Researcher: The target is a Bacillales protein containing a recombinase zinc beta ribbon domain, and this sequence may be just one domain of it.

Target: MNAYSRKVKCSHCNKNMKYKRESGGKYTCSTYDNLGKEHCQRTTVKEEFISSLIMRRYRKEMSDEELRNLVDCIIVEDNLLLEIHFKNNDEPILLKGNFIQF

Starting minibinder, 79 residues: NQRVPIKVDRRPSEDEAVDIVTEVLRERLGEDVRVVSRRSLIGMEANDDYVMDEYEFIYEKESGERFPVTVQFLTRKPQ

In silico complex, binder last:
Amino acid sequence: MNAYSRKVKCSHCNKNMKYKRESGGKYTCSTYDNLGKEHCQRTTVKEEFISSLIMRRYRKEMSDEELRNLVDCIIVEDNLLLEIHFKNNDEPILLKGNFIQF
Amino acid sequence: NQRVPIKVDRRPSEDEAVDIVTEVLRERLGEDVRVVSRRSLIGMEANDDYVMDEYEFIYEKESGERFPVTVQFLTRKPQ
Repeated sequence: MNAYSRKVKCSHCNKNMKYKRESGGKYTCSTYDNLGKEHCQRTTVKEEFISSLIMRRYRKEMSDEELRNLVDCIIVEDNLLLEIHFKNNDEPILLKGNFIQF
Repeated sequence: NQRVPIKVDRRPSEDEAVDIVTEVLRERLGEDVRVVSRRSLIGMEANDDYVMDEYEFIYEKESGERFPVTVQFLTRKPQ
């Protein structure tokens, strides 16, 4: 639970995102949560979604500890574009919209 | 390998995903292609507002050559 503590940043305000236990755990922009829409956007992402993206990339079940140790930082952009950067210099996961790959 | 960005207005069904992919592939490859295998959708909720779907298809060229295709959709849930 909260595998990515202090590793998830809002791209708009560059602050660590606040963890909330609701909906099985999620990260929410702390600036928006504290100060409202005039100061930042309502950026949120489920912890489970981040974990699923990583485990799908590596085709492997991983514990929260393994996930935490693998991840360097996660940057969450407006409209849920995100980047997951790894400590081992593997290619980051970049969710940048809809695509076909072949 | 090529990655082609696409735009969608709403969450496609599997059949709609095949139609979208087939059209893009025919344009990019300059030949007729058809889907010959479809894997199950794996949908994940990204947050309260968005869902991600990923499909893996196998397509076949006129020559009979087969190749895998991945398509990813990140779409807003209805309000």

What does the site look like?

Modeller: The target's strand from Asn98 to Phe102 pairs with the binder's first and fourth strands. The binder's second strand meets the target around Lys46, beside a helix bearing Phe49, Leu53 and Arg56. All structures and binding outcomes here are predictions, not laboratory measurements. Each variant is compared with the template, the best design so far.

Researcher: What does lysine in place of the binder's Gln2 do? The glutamine rests against the target's Phe102, and their backbones hydrogen-bond.

Modeller: The predicted effect is neutral, so the template stays. Lysine loses the packing but keeps the backbone bond, which may be what matters here.

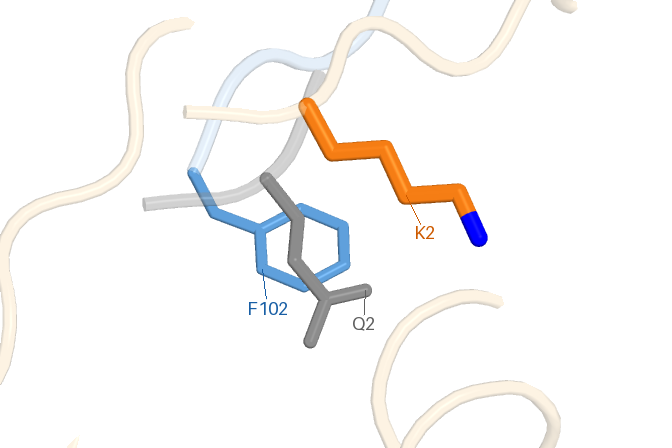
Lysine in place of Gln2 near the target's Phe102, with the old side chain gray, the new one orange and target residues blue. In every panel, a dashed line is a polar contact in that particular model; the description keeps to bonds found in a majority of the models.

Researcher: The binder's loop residue Asp49 forms a salt bridge with the target's Arg42. What about tyrosine there?

Modeller: That variant underperforms in silico. Tyrosine packs against Arg42 and hydrogen-bonds to it, but a neutral ring probably cannot make up for the lost charge pairing.

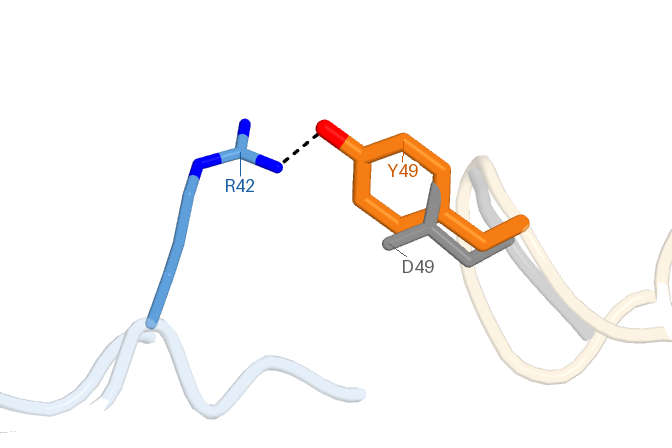
Tyrosine in place of Asp49, beside the target's Arg42.

Researcher: And lysine in place of Asn47, which touches the target's Thr44 and hydrogen-bonds to its backbone?

Modeller: The predicted effect is strongly negative, and the binder has no reliable placement. A short amide may suit that backbone bond better than a long, positive side chain near the target's Lys46.

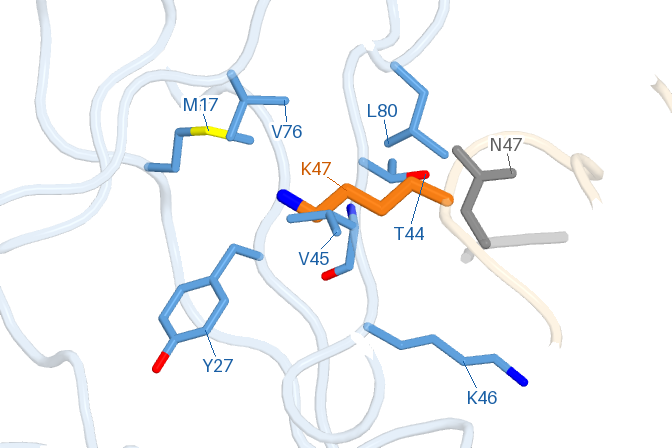
Lysine in place of Asn47, overlaid on the template's pose near the target's Thr44, Val45 and Lys46.

Researcher: The binder's Ala46, in its second strand, pairs backbones with the target's Lys46 and touches Phe49 and Leu80. How does aspartate fare there?

Modeller: It underperforms badly in silico. Aspartate makes no consistent target contact, and the neighbouring salt bridge from the binder's Glu45 disappears. Burying a charge against hydrophobic residues is probably too costly.

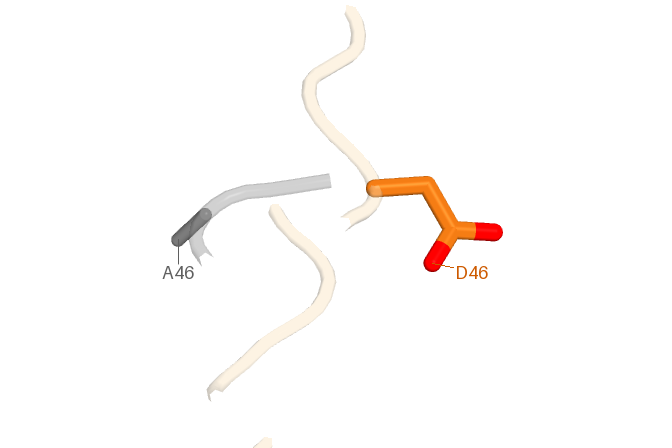
Aspartate in place of Ala46, with the earlier binder overlaid on the variant's pose and no target residue near enough to draw.

Researcher: What about alanine in place of Pro5, a first-strand residue that only grazes the target's Asn98 and Phe99?

Modeller: Here the predicted effect is large and negative, with no dependable binding geometry. The contacts don't explain it, though proline may hold the strand in a shape suited to pairing.

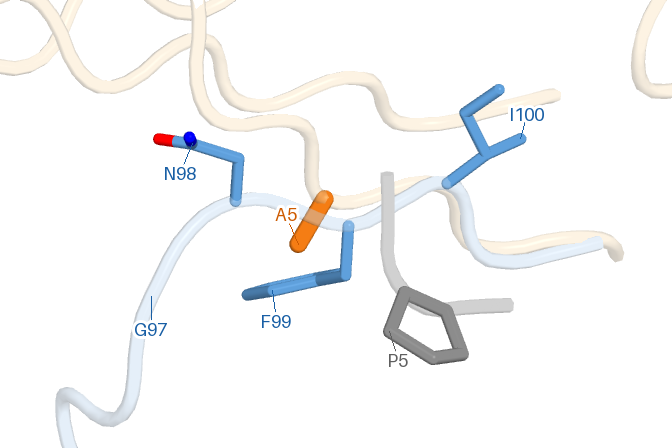
Alanine in place of Pro5, overlaid on the template's pose near the target's Asn98 and Phe99.

Researcher: Met52, in the binder's third strand, lies against the target's Phe49, Leu53 and Leu95. Suppose it becomes glutamate?

Modeller: The variant is about level with the template in silico and is not adopted. Glutamate still touches Phe49 and forms a salt bridge with the target's Arg56, which may offset losing the leucine contacts.

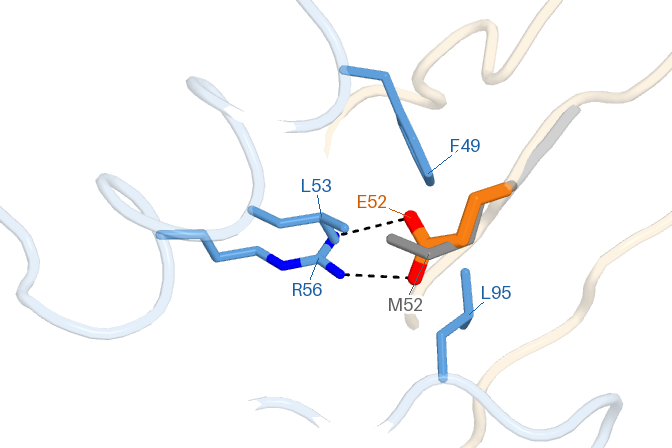
Glutamate in place of Met52, among the target's Phe49, Leu53, Arg56 and Leu95.

Researcher: How about asparagine in place of the binder's Arg3, which leans on the target's Phe99 and hydrogen-bonds to Gln101?

Modeller: It underperforms by a wide margin in silico, leaving the binder's position uncertain. Asparagine is short, polar and a poor strand former, so it may both cover Phe99 less well and unsettle the pairing.

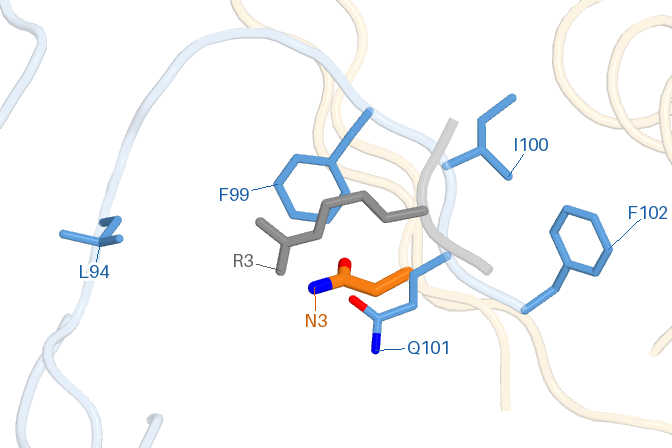
Asparagine in place of Arg3, overlaid on the template's pose near the target's Phe99 and Gln101.

Researcher: The binder's Glu45 makes a salt bridge with the target's Lys46. What follows from lysine in its place?

Modeller: The predicted effect is negative. The new lysine hardly reaches the target's Lys46 or Phe49, presumably because attraction has turned into repulsion.

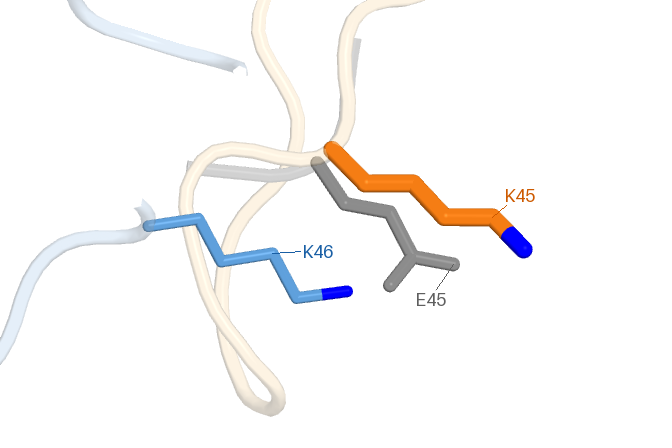
Lysine in place of Glu45, beside the target's Lys46.

Researcher: And tryptophan in place of Glu54, a third-strand residue just brushing the target's Arg56?

Modeller: There is little predicted difference, and the template stands. The ring settles against Arg56, while the binder's Met44 loses touch with the target's Leu53, so gain and loss may cancel.

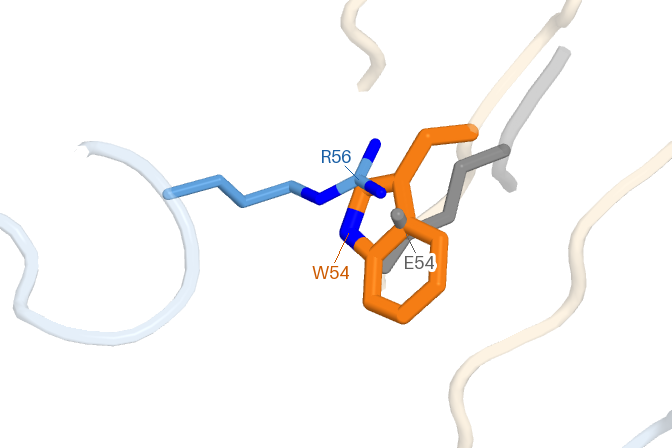
Tryptophan in place of Glu54, beside the target's Arg56.

Researcher: Phe67, in the binder's fourth strand, sits against the target's Phe102. What does serine do there?

Modeller: The mutation has a strongly negative predicted effect, and no trustworthy complex emerges. Serine likely removes a wall of the hydrophobic pocket around Phe102, and may weaken the binder's own core too.

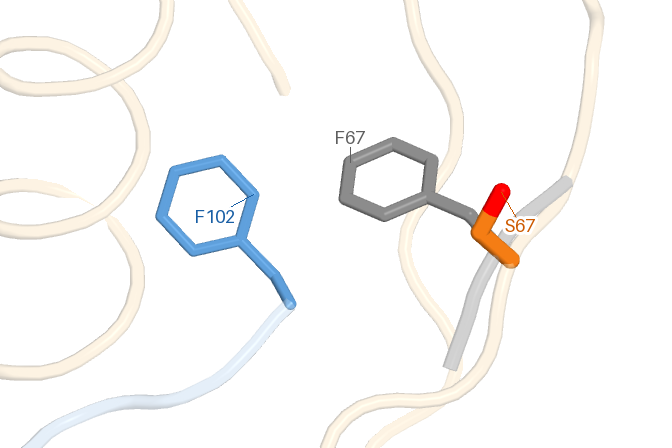
Serine in place of Phe67, overlaid on the template's pose near the target's Phe102.

Researcher: What about lysine in place of Ala46, with its backbone pairing and its contacts to the target's Phe49 and Leu80?

Modeller: This variant underperforms severely in silico. Lysine keeps both packing contacts and bonds to the backbone of the target's Asn79, but the strand pairing goes. So do the salt bridges from the binder's Glu45 and Asp49, and Asn47's bond to the target's Thr44. The spot seems to resist either charge.

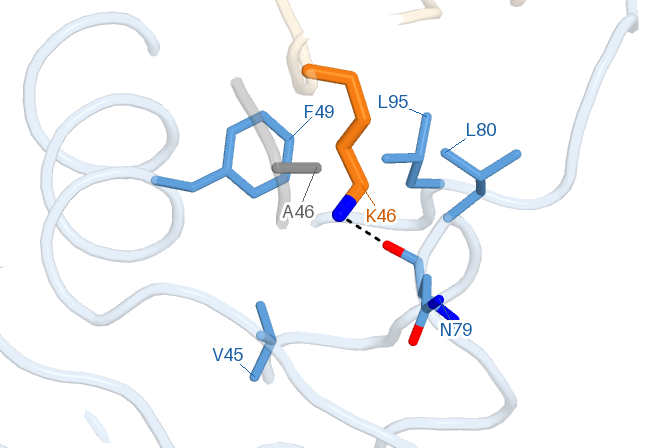
Lysine in place of Ala46, near the target's Phe49, Asn79 and Leu80.

Researcher: And glutamine in place of that same alanine?

Modeller: Its predicted effect is negative, though less so than with the charged residues. Glutamine preserves the backbone pairing, touches the target's Phe49 and bonds to the backbone of Asn79, but loses Leu80. Even neutral polarity appears ill-suited to these hydrophobic surroundings.

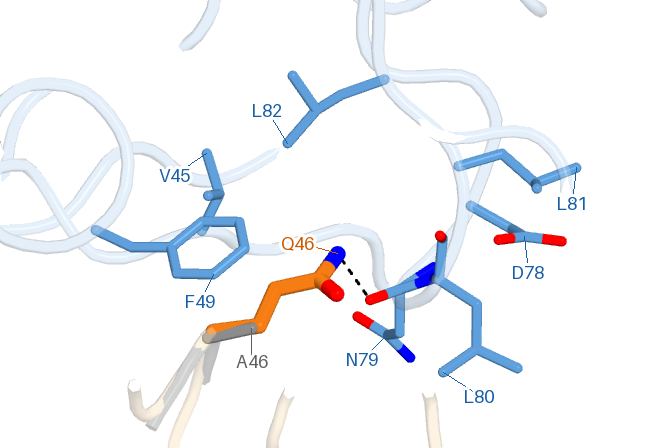
Glutamine in place of Ala46, near the target's Phe49, Asn79 and Leu80.

Researcher: How does glutamine do in place of the binder's Glu54, which lightly touches the target's Arg56?

Modeller: It roughly matches the template in silico, so the glutamate stays. Glutamine hydrogen-bonds to Arg56. Taken with the tryptophan result, this suggests a tolerant position.

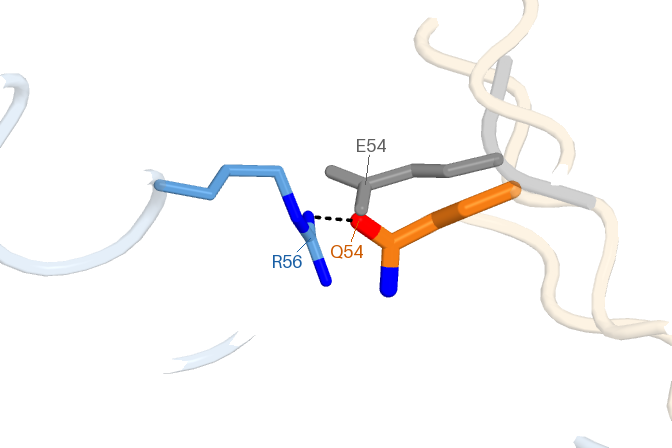
Glutamine in place of Glu54, beside the target's Arg56.

Researcher: What about asparagine in place of Glu45, the salt-bridge partner of the target's Lys46?

Modeller: The variant underperforms in silico. Asparagine touches Lys46 but cannot pair charges with it. Since neutral and positive replacements both fall short, the negative charge itself probably helps.

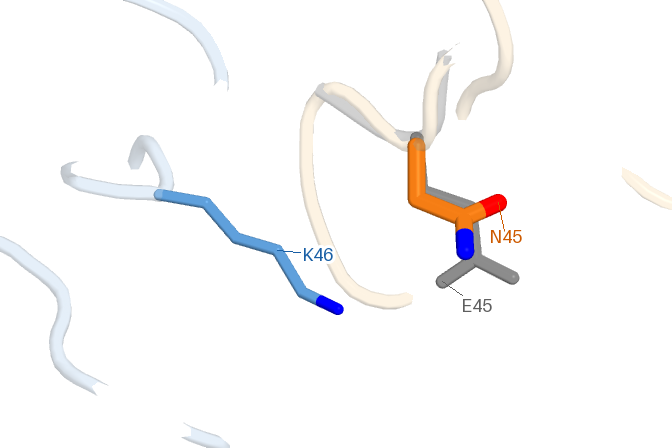
Asparagine in place of Glu45, beside the target's Lys46.

Researcher: Val24, in the binder's helix, contacts the target's Ile100. What if it becomes asparagine?

Modeller: The predicted effect is negligible, and the template is unchanged. Asparagine keeps the contact. The binder's Ile6, Val21 and Val71 also surround Ile100, perhaps making one polar neighbour tolerable.

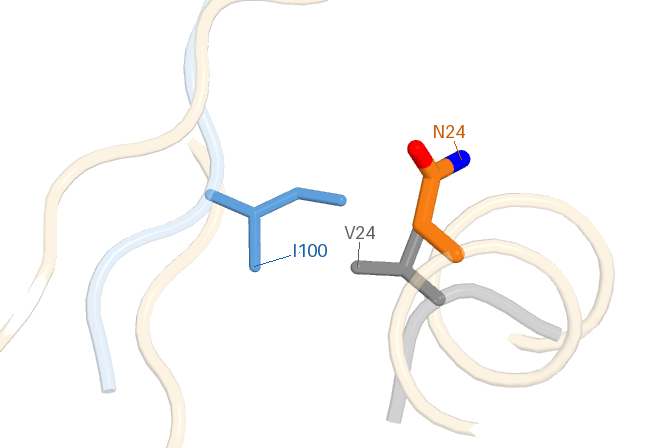
Asparagine in place of Val24, beside the target's Ile100.

Researcher: In the same helix, Leu29 rests on the target's Phe102. How does phenylalanine compare?

Modeller: The two perform about equally in silico, so leucine remains. The ring also meets Phe102, as the binder's Val4 now does, but leucine apparently covers it well enough.

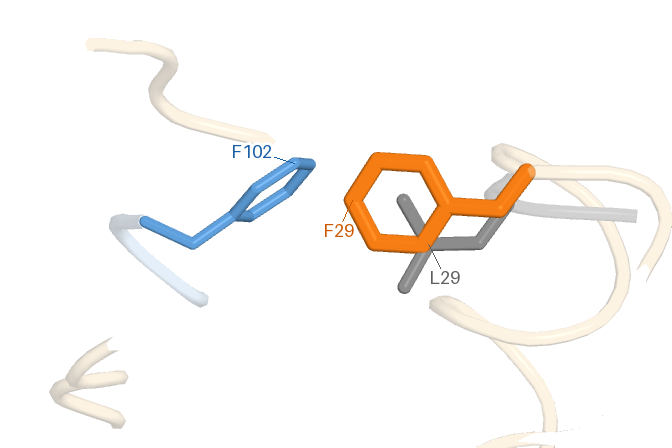
Phenylalanine in place of Leu29, beside the target's Phe102.

Researcher: What about phenylalanine in place of Ile42, a second-strand residue touching the target's Arg56?

Modeller: It outperforms the template in silico and becomes the new template. The ring reaches Phe49, Ser52, Leu53 and Arg56 along the target's helix, while the binder's Met44 trades the target's Leu53 for Glu48. Broader coverage of this partly hydrophobic face is the likely reason.

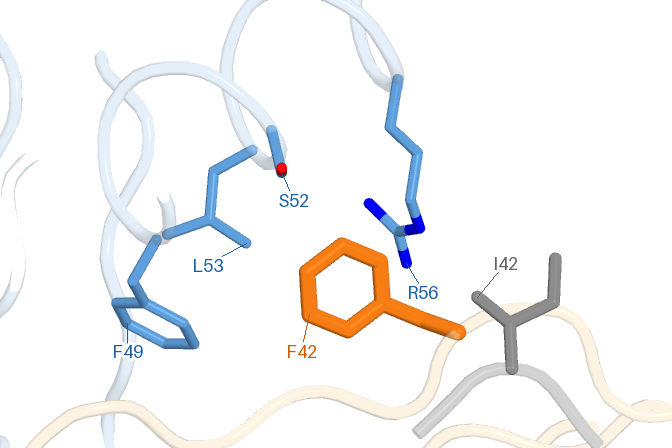
Phenylalanine in place of Ile42, near the target's Phe49, Ser52, Leu53 and Arg56.

Researcher: With Phe42 present, what does phenylalanine in place of Ala46 do? The alanine pairs backbones with the target's Lys46 and touches Phe49 and Leu80.

Modeller: The predicted effect is positive, and this mutation also joins the template. The backbone pairing survives, and the ring contacts the target's Val45, Phe49, Asn79, Leu82 and Leu95. The binder's Asn47 gains a hydrogen bond to Asn79, and its Asp48 gains a salt bridge with the target's Lys46 while losing one with Arg42. There seems to be a hydrophobic pocket that alanine underfills, so polarity rather than bulk probably explains the earlier results here.

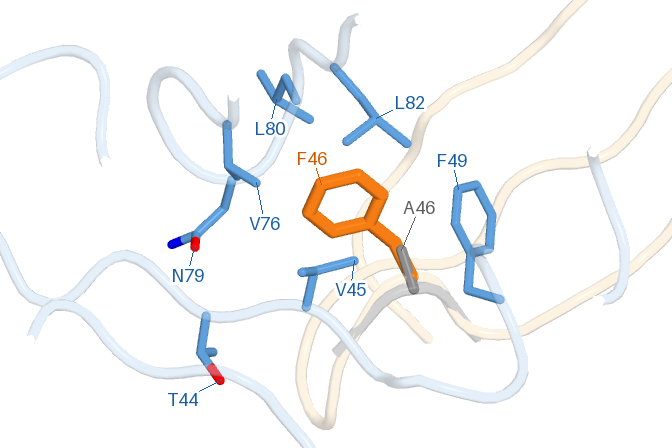
Phenylalanine in place of Ala46, near the target's Val45, Phe49, Asn79 and Leu82.

Researcher: And leucine in place of the binder's Arg3, which lies on the target's Phe99 and hydrogen-bonds to Gln101?

Modeller: The predicted effect is roughly neutral, so arginine stays. Leucine keeps the Phe99 contact without the hydrogen bond, which therefore looks dispensable. Unlike asparagine, arginine and leucine both offer a stretch of hydrocarbon and sit comfortably in a strand, which may explain the difference.

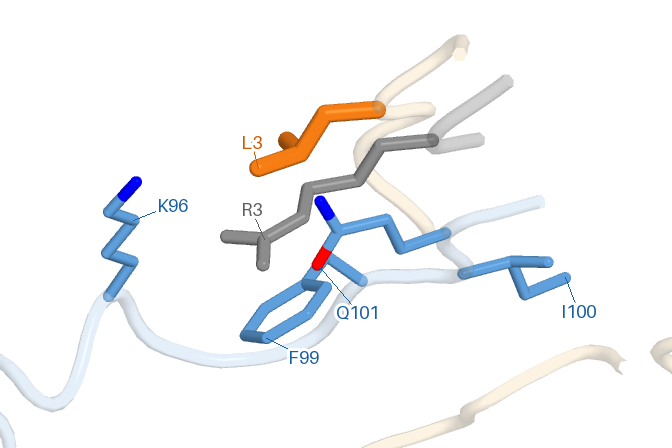
Leucine in place of Arg3, near the target's Phe99 and Gln101.

Researcher: Which design is best overall?

Modeller: The one with phenylalanine in place of both Ile42 and Ala46. It far outperforms the starting design in silico, and its interface is predicted with confidence.

Final sequence: NQRVPIKVDRRPSEDEAVDIVTEVLRERLGEDVRVVSRRSLFGMEFNDDYVMDEYEFIYEKESGERFPVTVQFLTRKPQ

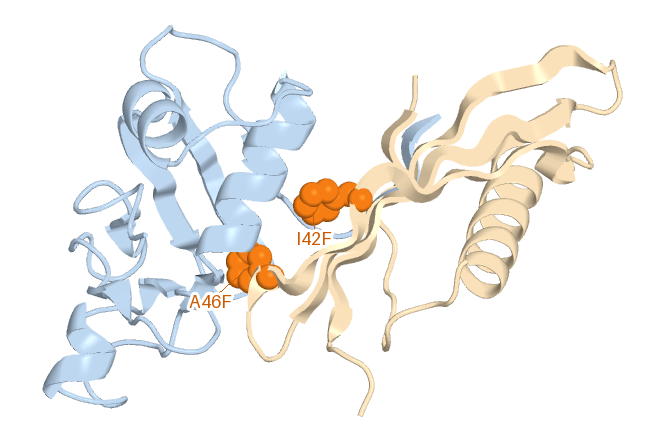
The final complex, with the target pale blue, the binder pale orange and the side chains that differ from the start as orange spheres.

Researcher: So what does this target want from a binder?

Modeller: The predictions favor backbone pairing at two places, along the target's Asn98 to Phe102 and at its Lys46, supported by hydrophobic side chains. At binder positions 42 and 46 they favor phenylalanine, one covering the helix around the target's Phe49 and the other filling the pocket toward Leu82 and Leu95. On the other side, they favor keeping the binder's Phe67 against the target's Phe102, arginine or leucine at position 3 over Phe99, and Pro5.

Among polar contacts, they favor acidic residues at binder positions 45 and 49, facing the target's Lys46 and Arg42, and asparagine at 47 for the backbone of Thr44. Binder positions 2, 24, 29, 52 and 54 tolerate the replacements examined, without predicted gain. The changes to avoid are charged or polar residues at 46, lysine at 47, loss of the acid at 45 or 49, and small replacements at 3, 5 or 67.